Substitutions in a nanobody against a Lactobacillus alpha/beta fold hydrolase

The target is an alpha/beta fold hydrolase from Lactobacillus, possibly a single domain of it: MLFETSDNIKINYKLTGKGKTIVLVNGFGAYQEIWSAQVSFLNNLGYQVLTYDHRNMGKSQRTEKGHNIVRLTQDLEELISFLKIKQATFMGHSMGASIIFCLIKKMANCS

The starting nanobody, numbered sequentially along its chain, is: EVQLVESGGGVVQPGGSLRLSCVASRIDFDLDLAAWYRQTPGNQRDWLATIINGITKYYADSVKGRFTVSRDNAKNTVYLQMNSLRPEDTALYYCRDLYNRYWGQGTLVTVSS

The predicted pose of the binder on its target:
């Protein structure tokens, strides 16, 4: 599935399962298929799971734009709002954890 | 189908201010994921600001600190407050609802002496 960000970058995402939503956030250079075992496990436990490829990675659009934590966090917030996900648990590693931390702090000190 | 109509453009001197409005064609349509853009002739539309659920706001570096995006209480109008305007802010300004992917006609802002 594709979502187009506010700055017109196409993000590839997968939303599977039903129940409370878990969002898996990739590290730098990774793509969403690294989570395949975790997705299957969480779906079987009755969770809905969102995975996606960051801009310029995996099956998402290649671009030189927005290679910073603030824009990557914005991409995630836009995607969540587009999918009408009101509440989610976030999991991430490396750069994915930095994006989640920026999302939680939400403001001026992410850069 | 929902259409967005931009308004509030005009001619202003450098250092001046304008407030642009973006109104949904249906009063019962909430603008939960909206963005502002501008375009000069021969160029692509540049993203300026995004507002998410009327609360979370993101800005392009070129306008951060000068422009403010907000949403009205009825949730069907989004504003762009533009302060400290410069000649390079002269452009056709658009708003967009990211669900519906429509472009309106835009509203023209001219900043000149």

All structures and binding effects here are computed predictions that only experiments could confirm.

1. We begin with Leu98Tyr/Tyr99Leu, which scores far below the starting design. Both positions lie in the nanobody's CDR3. At the start, Leu98 rests against the target's Ser6, while Tyr99 hydrogen-bonds to the backbone of the target's Ser81 and lies against its Phe82 and Lys84. The mutant cannot be placed on the target with confidence, so we have no new contacts to read. Swapping the side chains preserves the loop's composition, which suggests that the placement of the ring and its hydroxyl matters.

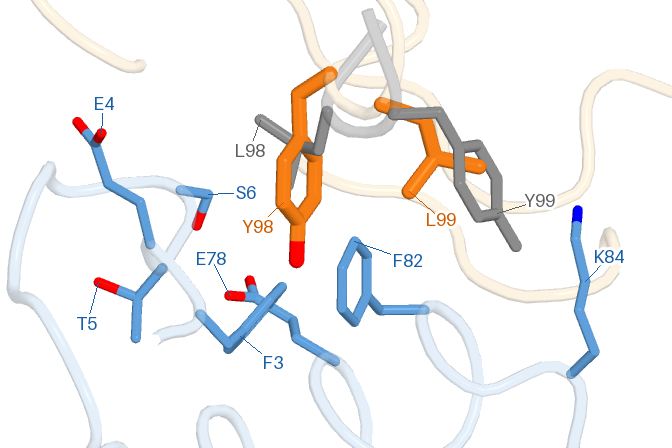
Leu98Tyr/Tyr99Leu near the target's Ser6, Glu78, Phe82 and Lys84, with old side chains in gray, new ones in orange and target residues in blue. These views use one predicted model apiece and draw its polar contacts as dashes; a bond that most other predictions lack is treated as absent in the text.

2. Ile52Asn/Leu98Gly is predicted to destabilize the complex severely. Ile52, in CDR2, normally lies against Glu77 and Glu78 on a target helix. Glutamate is charged at its tip, but its carbon stem offers a surface that a nonpolar side chain can cover. Asparagine is less suited to that job, and glycine at 98 leaves no side chain to meet the target's Ser6. No reliable binding mode emerges, and we cannot divide the cost between the substitutions.

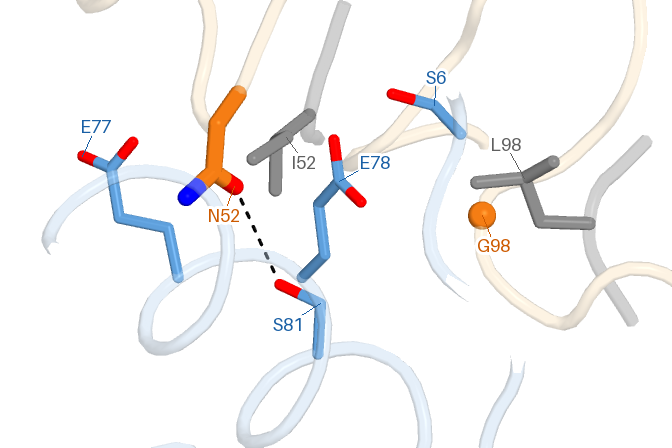
Ile52Asn/Leu98Gly beside the target's Ser6, Glu77, Glu78 and Ser81.

3. On its own, Tyr99Leu scores below the starting design. Leucine still reaches the target's Phe82, but it has no hydroxyl, and both the bond to the Ser81 backbone and the contact with Lys84 disappear. Elsewhere, the nanobody's Arg96 gains a hydrogen bond to the target's Asn8, and its Trp47 loses one to Ser6. Nonpolar contact alone seems a poor replacement for what tyrosine supplies. The drop is milder than in mutant 1, implying that Leu98Tyr adds a penalty there.

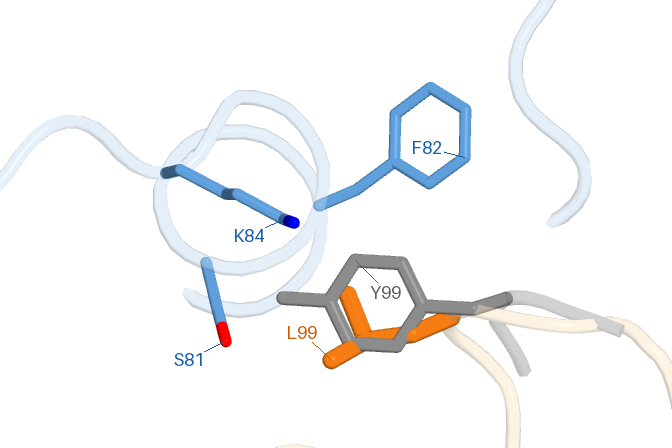
Tyr99Leu next to the target's Ser81, Phe82 and Lys84.

4. Lys57Arg, in CDR2, is predicted to be beneficial. The lysine has no persistent contact with the target, and the arginine only grazes the target's Lys106. Both side chains are positive, and so slight a touch does not explain the gain. We carry Arg57 forward, and this mutant becomes the current lead.

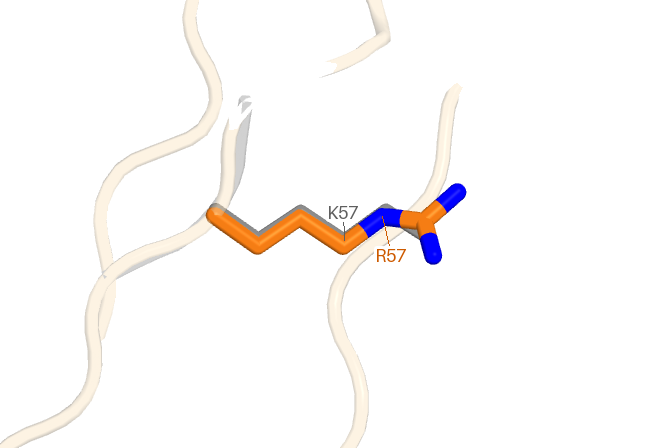
Lys57Arg, with no target residue near enough to be drawn.

5. With Tyr99Asn, the design falls far below the current lead. Asparagine makes a hydrogen bond to the target's Lys84, but gives up tyrosine's bond to the Ser81 backbone and its packing against Phe82 and Lys84. In these surroundings, the short amide apparently cannot make up for the reach and broad face of the ring.

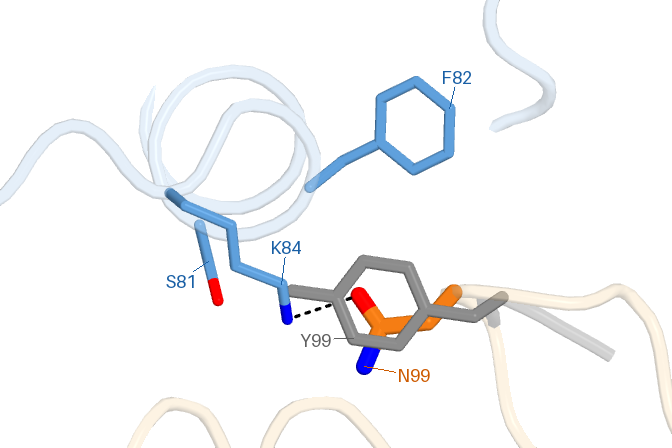
Tyr99Asn with the target's Ser81, Phe82 and Lys84.

6. Tyr58Lys is predicted to be strongly deleterious. In the current lead, this CDR2 tyrosine lies against the target's Val70, Gln74 and Lys106 and hydrogen-bonds to Glu77. Lysine forms a salt bridge with Glu77 and still touches Gln74, but leaves Val70 and Lys106. The neighbors shift too: the nanobody's Thr50 and Thr56 lose their bonds to Gln74 and Glu77, respectively, while its Asn53 and Tyr99 gain bonds to Ser81 and Lys84. The likely lesson is that a salt bridge, which must compete with water, does not repay the loss of a well-seated ring.

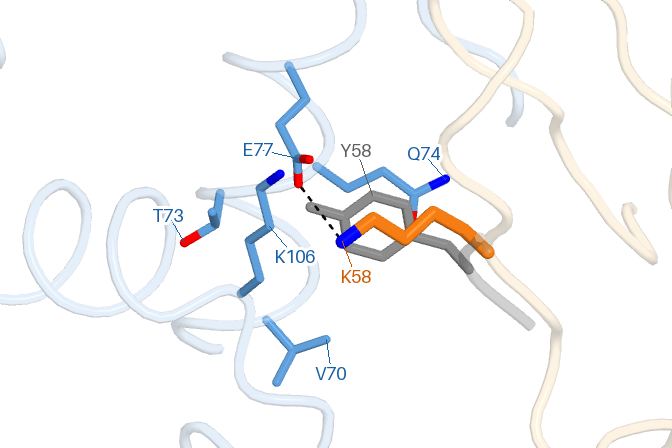
Tyr58Lys among the target's Val70, Thr73, Gln74, Glu77 and Lys106.

7. Asp32Glu/Tyr58Phe/Tyr99Ile also scores far below the current lead. Asp32, in CDR1, only brushes the target's Ser81 beforehand, and glutamate lengthens it while keeping the charge. The other substitutions remove the hydroxyls from the tyrosines that bond to the target's Glu77 and Ser81. Losing those bonds is a plausible cause, but the modelled placement is too uncertain to inspect, and we cannot single out any one substitution.

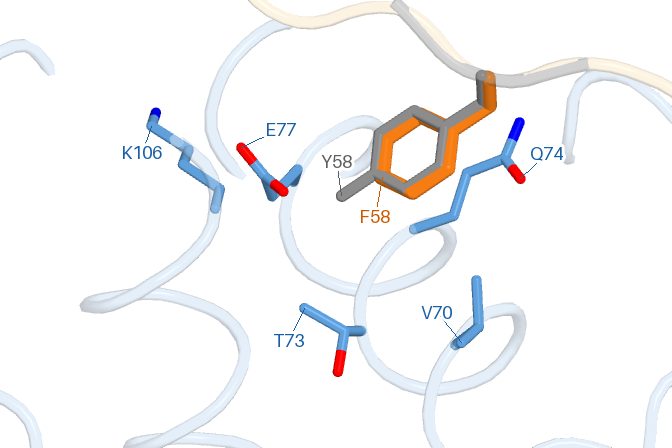
Tyr58Phe, one of this mutant's substitutions, near the target's Val70, Gln74, Glu77 and Lys106.

8. Ile55Leu is predicted to destabilize the complex. Neither isoleucine nor leucine holds a lasting contact with the target from this CDR2 position, so the contacts leave the result unexplained. Isoleucine branches closer to the backbone, which might influence the loop's shape. The current lead keeps Ile55.

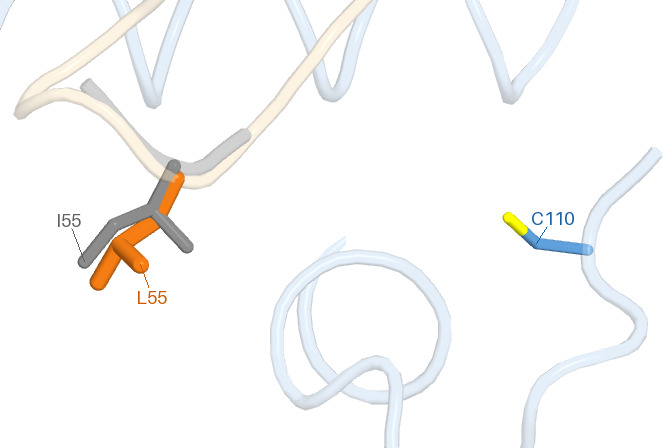
Ile55Leu near the target's Cys110.

9. Leu33Ala/Ile55Arg/Tyr99Asn scores above the current lead. In CDR1, Leu33 had covered the target's Glu78, Ser81 and Phe82, whereas alanine just skims Ser81. Arg55 reaches the target's Cys110, and Asn99 now hydrogen-bonds to Ser81 and to the backbone of Phe82. The nanobody's Leu98 picks up contact with Glu78, while its Thr50 loses that contact and a bond to Ser6. Recall that Tyr99Asn alone fares very poorly in mutant 5. Perhaps trimming residue 33 lets the short amide approach the helix, although Arg55 arrives at the same time and credit cannot be assigned. All three substitutions pass into the new lead.

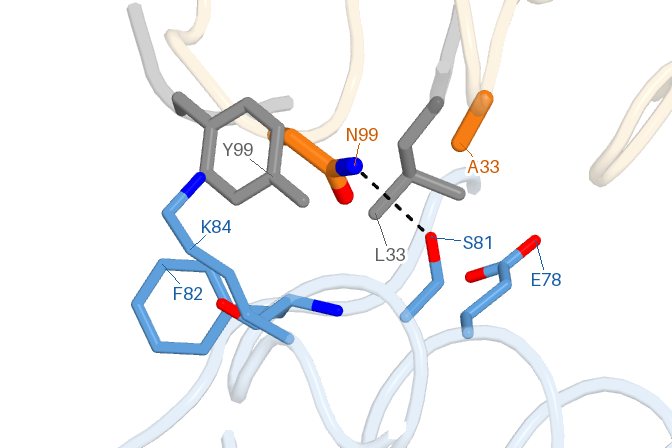
Leu33Ala and Tyr99Asn beside the target's Glu78, Ser81, Phe82 and Lys84.

10. Phe29Asp/Arg55Ile is predicted to stabilize the complex further. Position 29, in CDR1, has no sustained target contact with either side chain. The restored Ile55 lies against the target's Cys110, as arginine did, so that contact needs no positive charge. The additions come elsewhere: the nanobody's Asp32 forms a salt bridge with the target's Lys86, and its Thr56 meets Met107. A more negative CDR1 may suit the nearby lysine, but neither substitution is tested alone. Both are kept, and this is now the current lead.

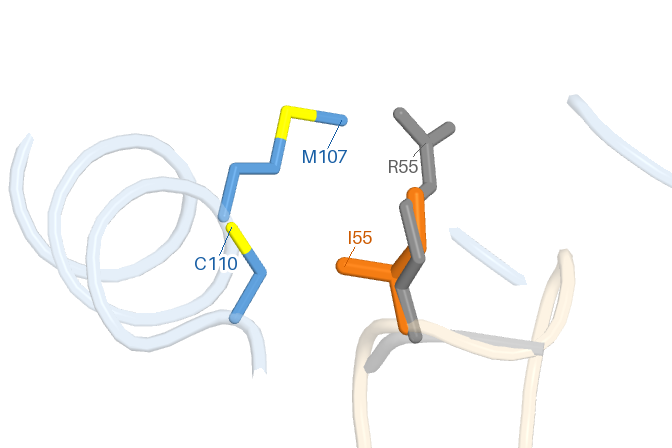
Arg55Ile next to the target's Met107 and Cys110.

11. For Thr56Trp/Arg101Gln, the predicted effect is strongly deleterious. Trp56 keeps the threonine's partners on the target, bonding to Glu77 and touching Glu77, Lys106 and Met107, so its bulk brings no new ones. In CDR3, Arg101 had a salt bridge with Glu4 on a target strand, which neutral glutamine scarcely reaches. The nanobody's Arg96 takes over that pairing, but its Tyr37 loses packing against Ser6, and its Arg57 loses a backbone hydrogen bond to Lys106. Crowding in CDR2, the lost charge, or both could be responsible.

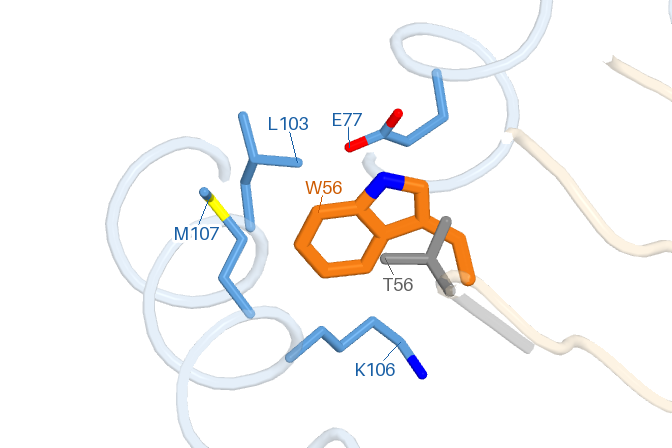
Thr56Trp among the target's Glu77, Leu103, Lys106 and Met107.

12. Tyr58Lys, now made in the current lead, again scores far below its parent. The tyrosine's contacts with the target's Val70, Gln74, Glu77 and Lys106 are at stake once more, and this time no dependable arrangement of the complex is found. A large penalty in two backgrounds supports the view that this spot prefers a flat, hydrogen-bonding ring to a flexible positive chain.

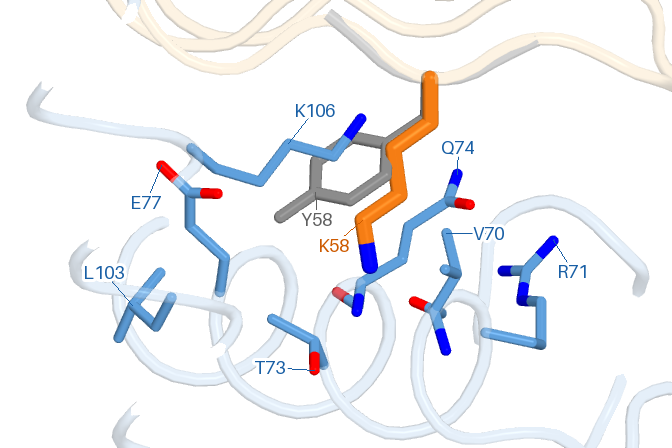
Tyr58Lys laid onto the earlier design's pose, near the target's Val70, Gln74, Glu77 and Lys106.

13. Asp29Tyr/Ala33Leu/Asn99Phe is predicted to destabilize the complex greatly. In the current lead, Asp29 has no regular target partner, Ala33 sits lightly by the target's Ser81, and Asn99 bonds to the Ser81 side chain and the backbones of Ser81 and Phe82. Phenylalanine cannot make those side-chain hydrogen bonds, and leucine returns bulk to the same patch. The mutant has no trustworthy placement, so this explanation remains an inference.

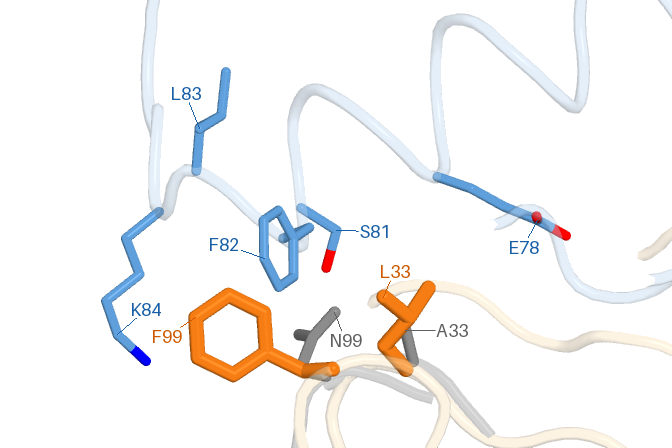
Ala33Leu and Asn99Phe laid onto the earlier design's pose, beside the target's Glu78, Ser81, Phe82 and Lys84.

14. Ala33Leu/Arg57Pro/Asn99Phe likewise lands far below the current lead, and its position on the target is unresolved. Besides repeating the changes near the target's Ser81, it replaces Arg57, whose backbone hydrogen-bonds to the target's Lys106. Proline restricts the backbone and lacks an amide hydrogen, so it could disturb CDR2. The pair shared with mutant 13 is a natural suspect, although Leu33 with tyrosine at 99 is tolerated in the starting design, so bulk alone seems an incomplete explanation.

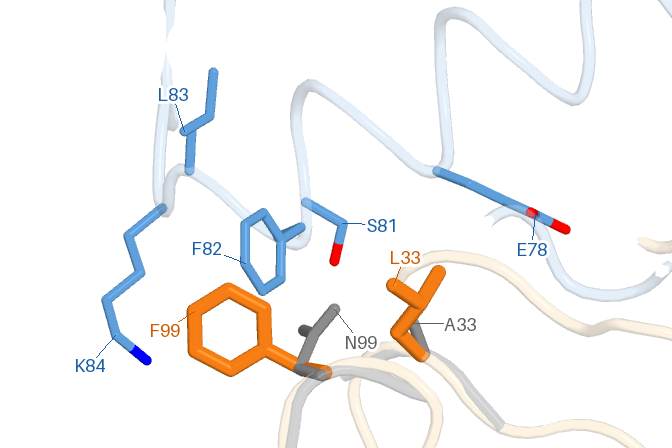
Ala33Leu and Asn99Phe from this mutant laid onto the earlier design's pose, with the target's Glu78, Ser81, Phe82 and Lys84.

15. Arg96Gln/Asn99Leu is predicted to be highly deleterious. Arg96, in CDR3, has only a glancing contact with the target's Asn8, and glutamine removes its charge. Leucine at 99 resembles asparagine in size and branching but has no polar group for the target's Ser81 and Phe82. That loss would fit mutant 3, yet without a credible model of the complex we cannot exclude a role for Arg96.

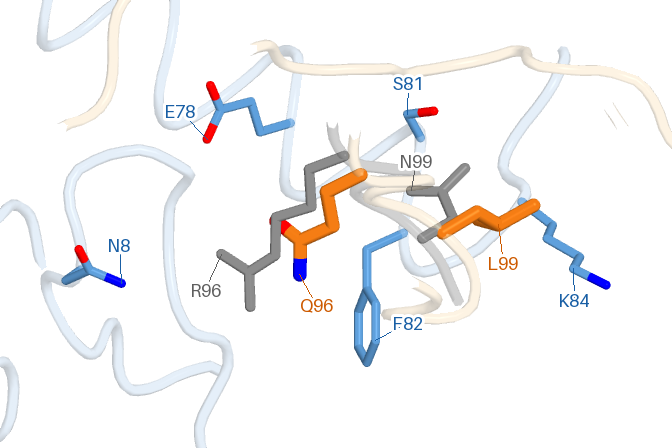
Arg96Gln/Asn99Leu near the target's Asn8, Glu78, Ser81, Phe82 and Lys84.

16. Leu98Arg scores far below the current lead. In place of leucine's simple contact with the target's Ser6, arginine touches Phe3 and Glu78, bonds to the backbone of Glu4 and forms a salt bridge with Glu78. That sounds attractive, but next door the nanobody's Asn99 loses its hydrogen bonds to Ser81 and Phe82. Accommodating the long side chain probably pulls CDR3 out of position. We have to weigh a residue's new contacts against what its neighbors give up.

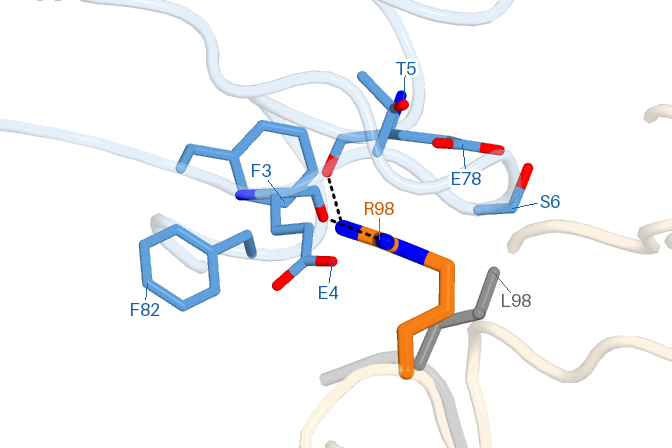
Leu98Arg among the target's Phe3, Glu4, Ser6, Glu78 and Phe82.

17. Asn99Met is predicted to destabilize the complex substantially. Methionine lies against the target's Ser81 and Lys84, but the hydrogen bonds to Ser81 and Phe82 are gone, as is the salt bridge from the nanobody's Asp32 to the target's Lys86. This single substitution is our clearest evidence that position 99 needs polar bonding in this background.

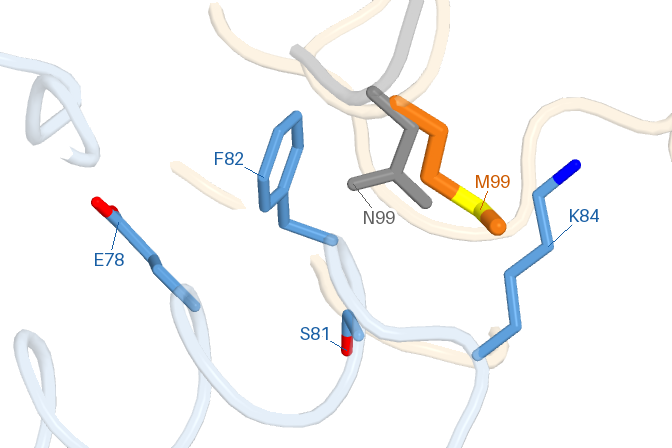
Asn99Met beside the target's Glu78, Ser81, Phe82 and Lys84.

The best design overall is mutant 10, which scores far above the start and has a confidently predicted interface. It carries Phe29Asp/Leu33Ala/Lys57Arg/Tyr99Asn, with position 55 back at its original isoleucine.

Its sequence is: EVQLVESGGGVVQPGGSLRLSCVASRIDDDLDAAAWYRQTPGNQRDWLATIINGITRYYADSVKGRFTVSRDNAKNTVYLQMNSLRPEDTALYYCRDLNNRYWGQGTLVTVSS

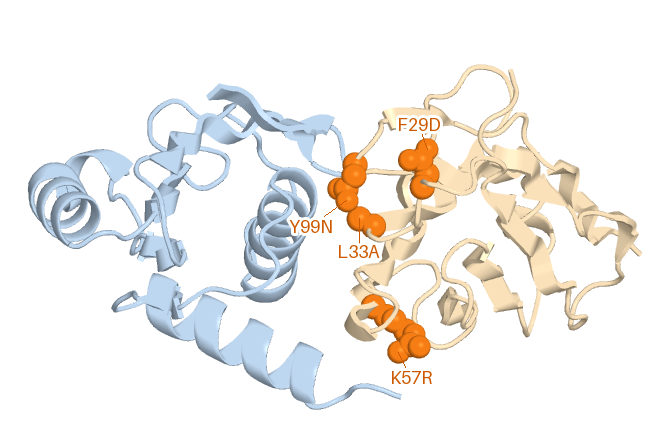
The whole final complex, with the target in pale blue, the nanobody in pale orange and the side chains that differ from the start as orange spheres.

So what does this target want from a binder? The predictions favor close coverage of its helical face from Val70 to Phe82, combined with well-placed hydrogen bonds. In the nanobody's CDR2, that means tyrosine at 58, lying against the target's Val70, Gln74 and Lys106 and bonding to Glu77. Around it, the best design has Thr50 bonding to the target's Gln74, nonpolar Ile52 over Glu77 and Glu78, Ile55 against Cys110, compact Thr56 bonding to Glu77, and Arg57 holding Lys106 through its backbone.

In CDR3, the predictions favor leucine at 98, against the target's Ser6, and a side chain at 99 that hydrogen-bonds to Ser81. Tyrosine serves alongside Leu33, while asparagine is favored only in designs that also carry Ala33. The nanobody's Asp32 and Arg101 supply opposite charges for the target's Lys86 and Glu4, and its framework residues Tyr37 and Trp47 meet Ser6 and Gln74, though none of these is tested alone.

The predictions disfavor purely nonpolar side chains at 99, lysine at 58, arginine at 98 and leucine at 55. Tyrosine or glycine at 98, asparagine at 52, tryptophan at 56, proline at 57 and glutamine at 101 are suspect, but appear only in combinations. Above all, the predictions argue against gaining a salt bridge at the cost of the packing and hydrogen bonds already in place.